A binder for this site on a C-CAP/cofactor C-like domain-containing protein from Chlorophyta had to cover a face of β-strands where hydrophobic and polar side chains lay intermingled, while accommodating the charged loops around it.

The target sequence was: MEEFVAKGVPKGAPPKAAEPAGKPTGMAALFADLNRGTAVTSGLRKVTDDMKTKNRAPEERSAGQKWTVEHQVGVPDLVIAETEPKQTVYVFGCRDSTIQVRGKVNAISLDRCTKVGLLFESVVSSVELVNCASVAVQCTGTAPTLAIDACDGVQVYLAAASAGDTDITTAKSSSVNITVPGASEEDEPVEVPVPEQFVTRLVDGKWSTHPVSHSAG

The starting design, a 64-residue minibinder, was: MRKVPKNPEFQAIMREAARARTSAEIRALSRRLSRLMYRTGEYELYIPWKLDLQDRYLELARQE

This is the structural model for those sequences.
């Protein structure tokens, strides 16, 4: 293939895999590759530069204070290693990529990312997802706060050691699901959907707001 | 570049997802994948595929 260069629309749009025009995209392309029994990973790799002006590996700035990952498209194995607790990680405008942060850092932010996986161990302060769509986050260690703002489609995986110590806040977000370990090692993990709908009513002269209960879960 | 997992349960999940026609079916398959991820501990391997299922779920839910 001469450079199957396909870049998605940058913002708020669904992620765009680098498939030729007229081919199924996203899940349909995935299913077609599985049915053929071919090397799906290599067939889904794309080289896209139609909407992006640069590809950047993670780069360290200012004597190790901040890691920046910007505009990565279709990169499944970005790794930030040799980290220090004072450092921050900022991920902006990435698509169809997976980023692993090893060690402990102060904070991690994902901004305007679509179809991105973040795997990290621990943060001192927080992880923040802002203006993202279709993101998965796995925490294997500790994270005091995970803030989700203006996101659609977020999967959060917490470790047993940290599930009770992580506060997850959501605002202007939909389709947020949290998966935590079960009560014992042999139990299935528990999925916790985050409420998106709230009722506000006046009862006995006081206004109160509560999430809407869902009968299916 | 993303690897295609060879685990038989994963393969079954994705074959069933290809035939699924409702968001509820995709949600159930997505939960099966999350359980597989938990049992294997191989989150890096499976997360890209989990996100594909999430996108399919949202696509179907919007039509319903």
């Amino acid at each position: 293939m001469e450079e199957f260069v396909a870049k998605g629309v940058p913002k708020g749009a669904p992620p765009k895999a680098a498939e030729p025009a007229g081919k199924p995209t996203g899940m349909a392309a995935l299913f077609a590759d599985l049915n053929r029994g071919t090397a799906v990973t290599s067939g889904l790799r794309k080289v896209t530069d139609d909407m992006k002006t640069k590809n950047r590996a993670p780069e360290e700035r200012s004597a190790g204070q901040k890691w920046t990952v910007e505009h990565q498209v279709g990169v499944p194995d970005l790794v930030i290693a040799e980290t220090e607790p004072k450092q921050t990680v900022y991920v902006f405008g990435c698509r169809d990529s997976t980023i692993q942060v090893r060690g402990k850092v102060n904070a991690i932010s994902l901004d305007r990312c679509t179809k991105v996986g973040l795997l990290f161990e621990s943060v001192v302060s927080s992880v923040e997802l802002v203006n993202c769509a279709s993101v998965a986050v796995q925490c294997t260690g500790t994270a005091p706060t995970l803030a989700i703002d203006a996101c659609d489609g977020v999967q959060v995986y917490l470790a047993a050691a940290s599930a009770g110590d992580t506060d997850i806040t959501t605002a202007k977000s939909s389709s947020v699901n949290i998966t935590v370990p079960g009560a014992s090692e042999e139990d299935e993990p528990v999925e916790v959907p985050v409420p998106e709908q709230f009722v506000t009513r006046l009862v006995d002269g006081k206004w109160s707001t509560h999430p809407v209960s869902h009968s299916a879960g | 570049m993303r690897k295609v997992p060879k685990n038989p349960e994963f393969q079954a999940i994705m074959r069933e997802a290809a035939r699924a026609r409702t968001s509820a079916e995709i949600r159930a398959l997505s939960r099966r994948l999350s359980r597989l991820m938990y049992r294997t501990g191989e989150y890096e391997l499976y997360i890209p595929w989990k996100l594909d299922l999430q996108d399919r779920y949202l696509e179907l839910a919007r039509q319903e």

All structures were predicted, and every outcome was computed from them rather than measured. In the starting model, the binder's second helix lay against target Tyr157 and the stretch from Pro181 to Glu191, and its third helix crossed the neighbouring strands. Each variant was made from, and compared with, the best design so far, termed the reference.

The L51S variant ranked far lower than the starting design. Leu51, in the binder's third helix, had nestled against target Lys115, Val116, Val135 and Ala136, whereas the serine variant could not be placed reliably on the target. A small polar side chain was probably unable to cover this largely nonpolar patch.

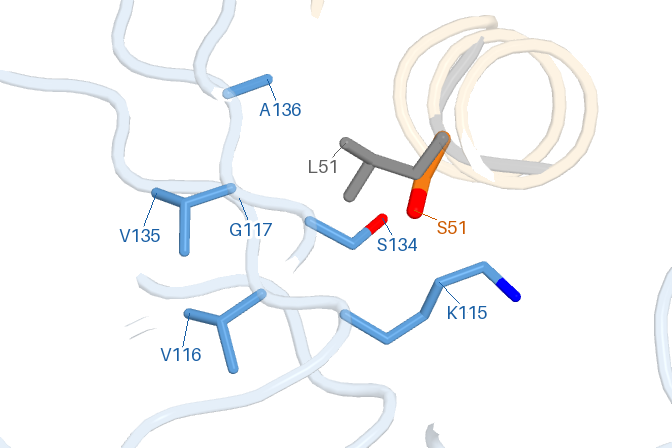
L51S, overlaid on the earlier pose, is shown by target Lys115, Val116, Val135 and Ala136, with the old side chain gray, the new one orange and target residues blue. Throughout, dashed lines are the polar contacts of just the one model drawn; only those that persist from model to model count as bonds in the text.

Together, Q11E and L58M underperformed in silico. Position 11, in the first helix, made no lasting target contact either way. In the third helix, Leu58 had grazed target Asp152, Gly153 and Ser175, and methionine no longer reached Gly153. The binder also shifted, rearranging its contacts around target Tyr157, but neither change could be blamed individually.

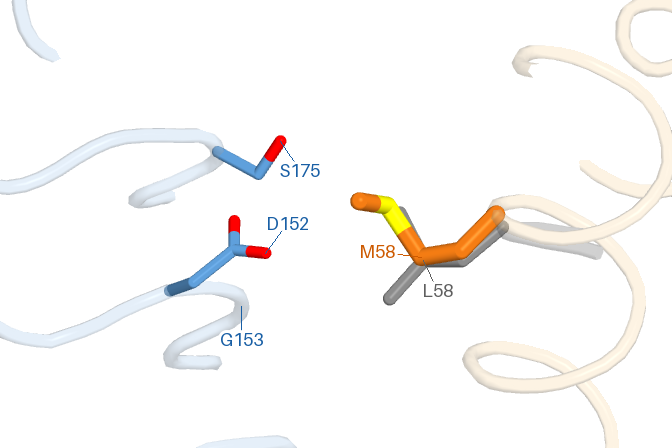
L58M is shown beside target Asp152, Gly153 and Ser175.

K3M, in the binder's N-terminal loop, ranked lower. Lysine had only brushed target Thr41, and methionine found no stable partner. The pose moved and binder Lys50 reached target Tyr157, but these differences did not explain the decline.

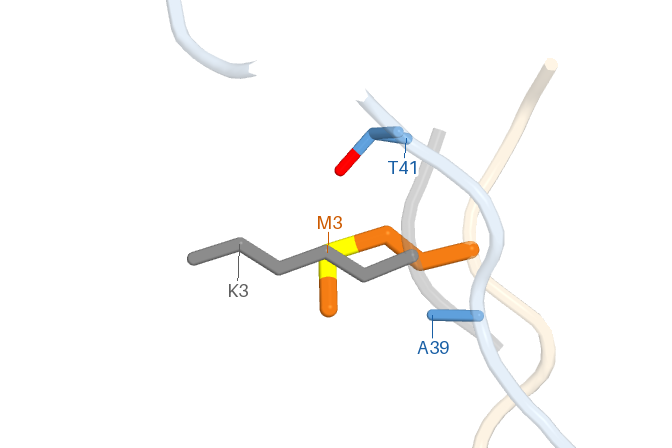
K3M is shown near target Ala39 and Thr41.

Y43F outperformed the starting design in silico and became the reference. Both rings rested on target Gln138 and Tyr157 from the third helix, so the hydroxyl seemed dispensable, and removing it may have eased burial. In the adjusted pose, binder Tyr38 also met target Tyr157, while binder Arg2 paired with target Asp33 and binder Val4 touched target Gly37.

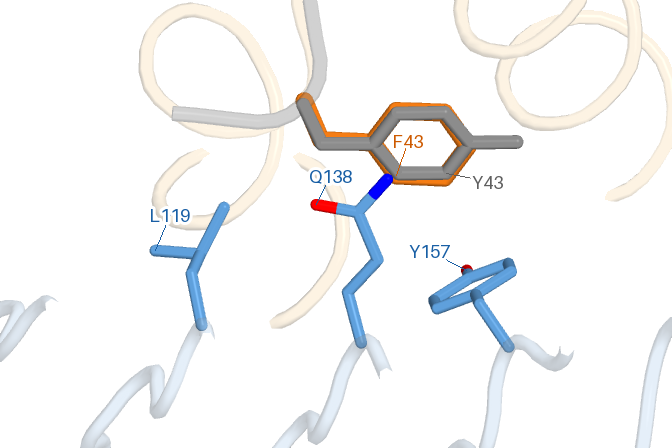
Y43F is shown with target Leu119, Gln138 and Tyr157.

With Y38N, the design ranked far lower. Tyr38, in the second helix, had spread across target Tyr157, Thr179, Val180, Pro181 and Pro189 and hydrogen-bonded to the target backbone at Leu158 and Thr179. Asparagine kept only glancing contacts, apparently being too short to supply either the broad packing or those bonds.

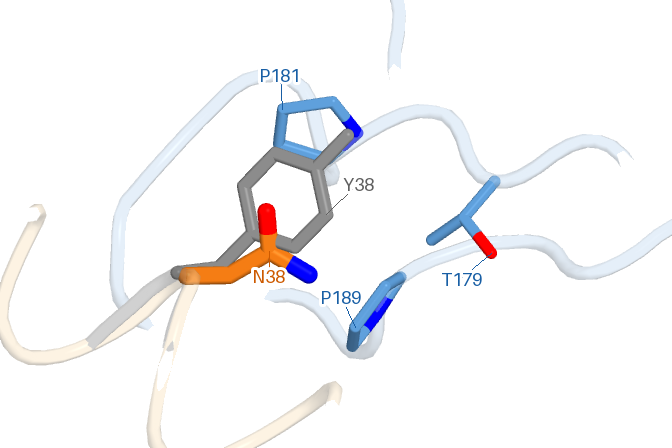
Y38N is shown in the new pose with target Thr179, Pro181 and Pro189.

Combining R2Y with Q54S left the ranking about level, and neither was kept. Binder Tyr2 exchanged the salt bridge to target Asp33 for packing and hydrogen bonds around target Pro76 and Asp96 to Thr98. In the third helix, Ser54 lost the glutamine's hydrogen bonds to target Gln155 and the Gly153 backbone. The effects could have cancelled, or both could have been small.

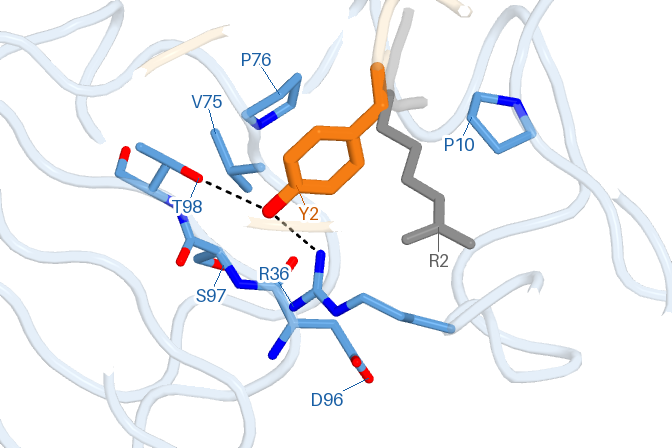
R2Y is shown in the new pose with target Pro76, Asp96, Ser97 and Thr98.

R27Q ranked alongside the reference. At this second-helix position, glutamine preserved arginine's hydrogen bond to the backbone of target Ala216 but not its packing there, suggesting that the charge and extra length mattered little.

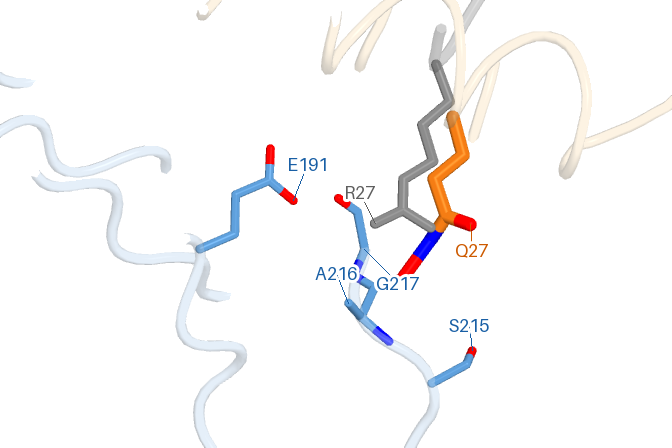
R27Q is shown near target Glu191 and Ala216.

M14L made no appreciable difference to the ranking. Met14, in the first helix, had leaned on target Leu30 and Leu34, whereas leucine only skimmed target Met27. Other contacts came and went, including a new hydrogen bond from binder Glu44 to target Gln100, so the lost packing may have been minor or offset.

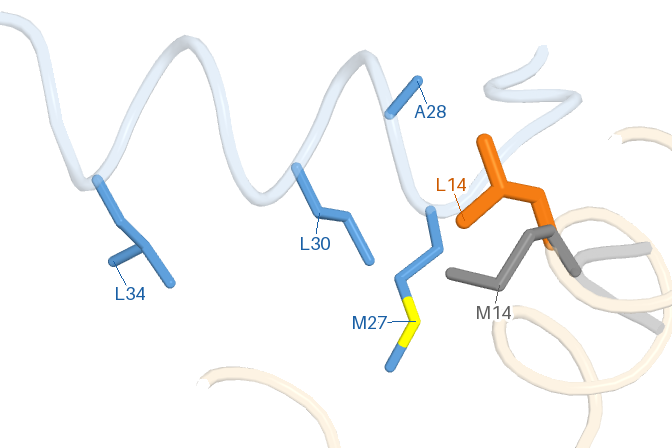
M14L is shown with target Met27, Leu30 and Leu34.

The R15L variant performed much like the reference in silico. Neither side chain engaged the target consistently from this first-helix position, which probably explained why exchanging a charge for a hydrophobic group achieved little.

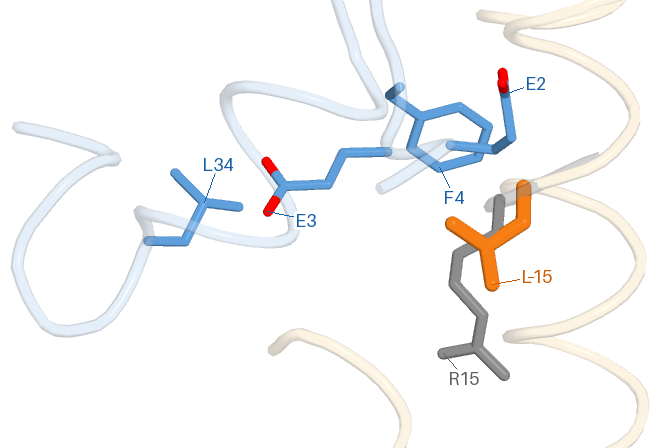
R15L is shown with target Glu2, Glu3, Phe4 and Leu34.

M37V underperformed in silico by a wide margin. Met37 had extended from the second helix onto target Tyr157, but valine only grazed target Gln138, and the binder shifted. A new hydrogen bond from binder Lys50 to target Tyr157 did not compensate. The short, β-branched valine probably lacked the necessary reach, and may also have suited the helix less well.

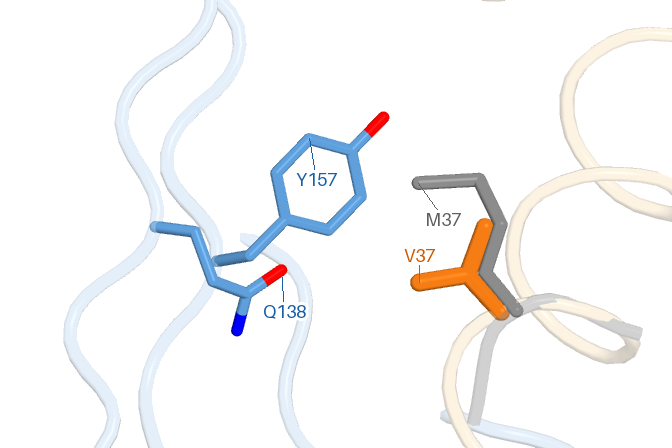
M37V is shown beside target Gln138 and Tyr157.

The pair R2I and L53V ranked about even with the reference. Binder Ile2 lay against target Arg45 and Pro76 in place of the salt bridge to Asp33, and third-helix Val53 lost a faint contact with target Leu30. Binder Asp52 gained a salt bridge to target Arg45, with no net benefit.

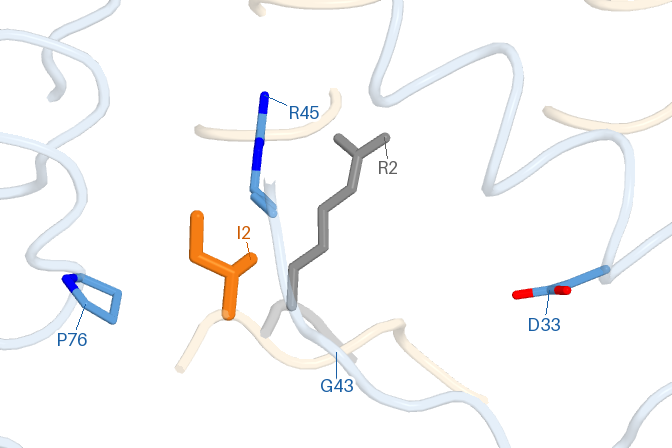
R2I is shown with target Asp33, Arg45 and Pro76.

V4I left the ranking essentially unchanged. Valine in the binder's loop had touched target Gly37, while isoleucine held no regular contact, and the salt bridge from binder Arg2 to target Asp33 also disappeared. These loop contacts therefore seemed unlikely to account for the advantage of Y43F, still the only change retained.

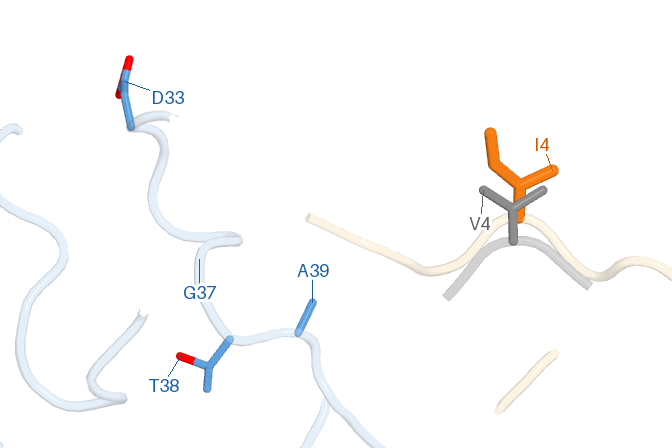
V4I is shown near target Asp33 and Gly37.

S34T with Q63A ranked higher, and both were carried forward. In the second helix, Ser34 had hydrogen-bonded to target Tyr157, whereas threonine, with its added methyl group, settled against target Pro189. Position 63, near the binder's C-terminus, had no persistent partner before or after. Nonpolar contact with the proline was a plausible cause, although the changes were not tested separately.

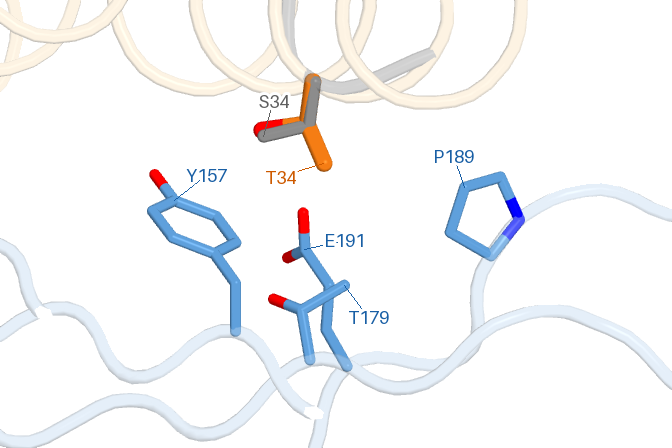
S34T is shown in the new pose with target Tyr157, Thr179, Pro189 and Glu191.

Q11R roughly matched the new reference. Although the pose moved, neither glutamine nor arginine held on to the target from the first helix, leaving the added charge without a partner across the interface.

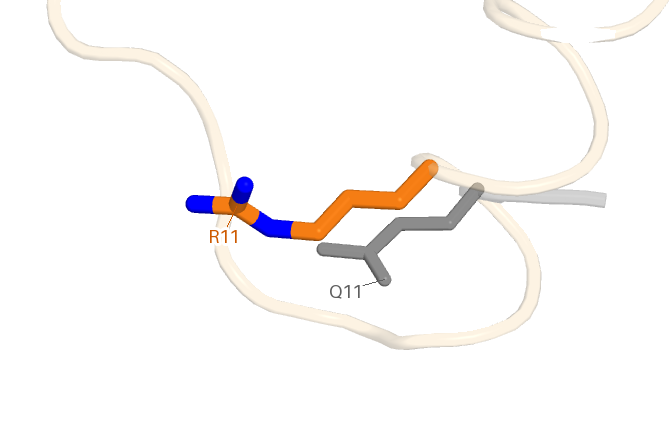
Q11R is shown with no target residue close enough to be drawn.

The F43L variant ranked far lower. Leucine still contacted target Gln138 and Tyr157, but the binder shifted. Its Tyr38 lost the backbone hydrogen bond to target Leu158, its Ile47 moved from target Ala136 to Tyr157, and its Lys50 left that tyrosine. With both tyrosine and phenylalanine accommodated here, a flat aromatic ring appeared to seat the helices in a way that hydrophobicity alone could not.

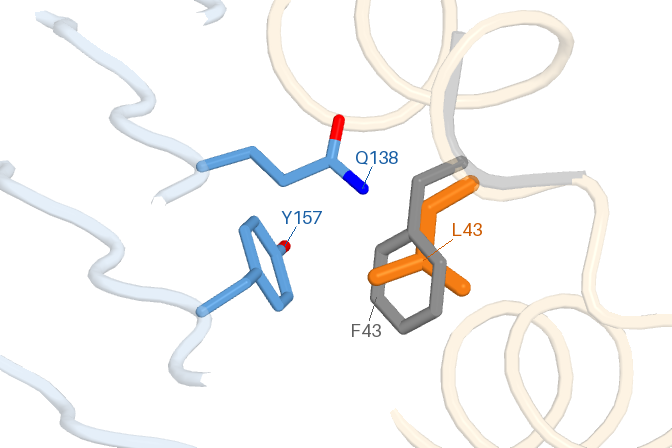
F43L is shown in the new pose with target Gln138 and Tyr157.

K50A outperformed the reference in silico and replaced it. Lys50, in the third helix, had lain against target Tyr157. Alanine scarcely reached that ring, and in the altered pose binder Ile47 packed against it, this time without leaving target Ala136. Removing a long, charged side chain may have eased nonpolar packing, and alanine's preference for helices may also have helped.

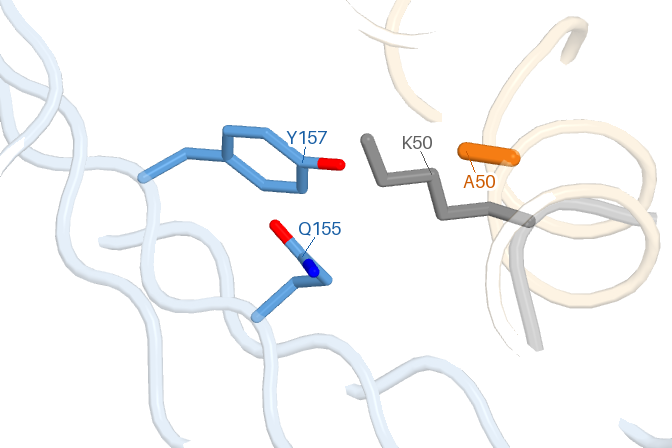
K50A is shown beside target Gln155 and Tyr157.

R2Y on its own ranked about the same as this reference and was not adopted. Binder Arg2 by then had no stable partner, whereas tyrosine lay against target Pro76, Asp96 and Ser97 and hydrogen-bonded to Thr98 and the backbone from Asp96 to Thr98. The contacts did not explain why nothing was gained. The result did hint that the earlier Q54S had cost little, though on a different background.

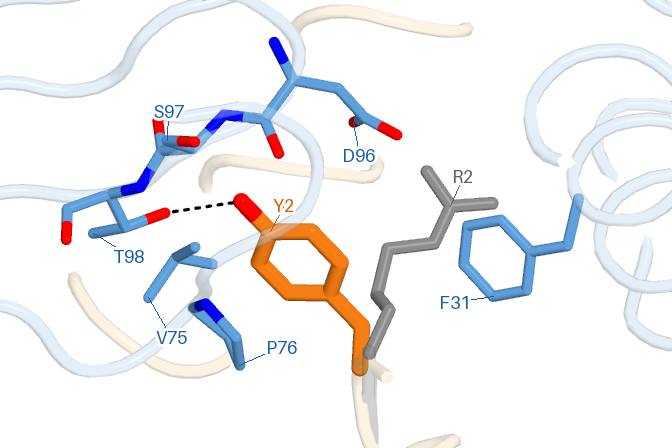
R2Y is shown in the new pose with target Phe31, Pro76 and Asp96 to Thr98.

W49F produced no real change in rank. The pose shifted, but neither aromatic residue made sustained target contact from this third-helix position, so the smaller ring presumably took little from the interface.

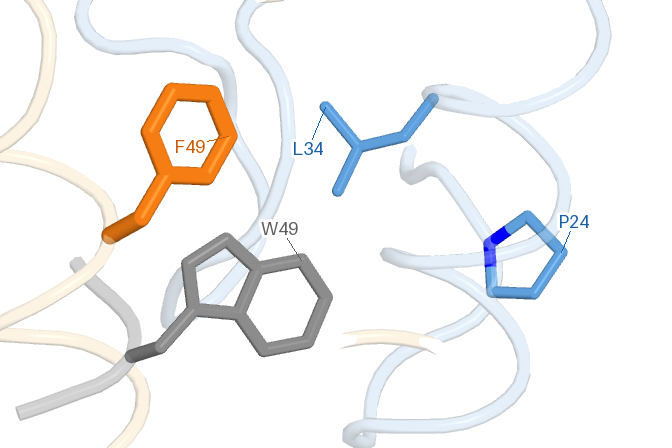
W49F is shown with target Pro24 and Leu34.

The best design overall carried S34T, Y43F, K50A and Q63A. It ranked far higher than the starting design, and its interface was predicted with confidence.

Its sequence was: MRKVPKNPEFQAIMREAARARTSAEIRALSRRLTRLMYRTGEFELYIPWALDLQDRYLELARAE

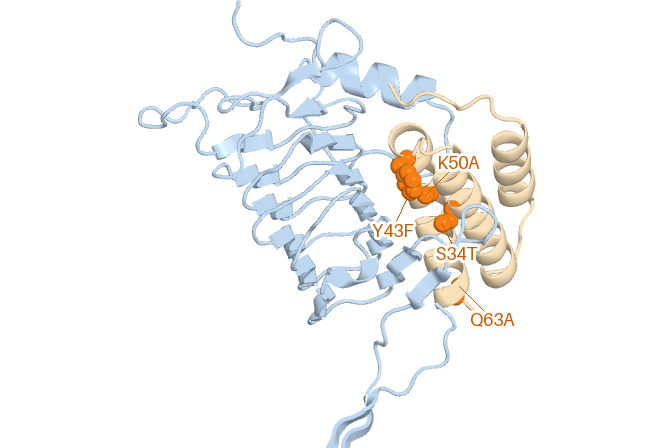
The whole final complex is shown with the target pale blue, the binder pale orange and the side chains that differ from the start as orange spheres.

Taken together, the predictions favored close, largely nonpolar packing around target Tyr157. On the binder, this meant a long, flexible methionine at position 37, a tyrosine at 38 able to reach the target backbone, an aromatic ring at 43, preferably phenylalanine, and a small alanine at 50 near Ile47. They also favored leucine at 51 over target Val116, Val135 and Ala136 and, less certainly, threonine at 34 against target Pro189.

Complementary charges bordered this core in the final model, with binder Arg35 meeting target Glu188, binder Asp52 and Asp55 meeting target Lys115, and binder Arg62 meeting target Asp152, although none of these was varied. Changes in the binder's N-terminal loop and first helix brought no predicted gain, even when they added contacts. What the predictions disfavored most was shortening the binder's side chain at 37, removing the ring at 43, or placing a small polar residue at 38 or 51.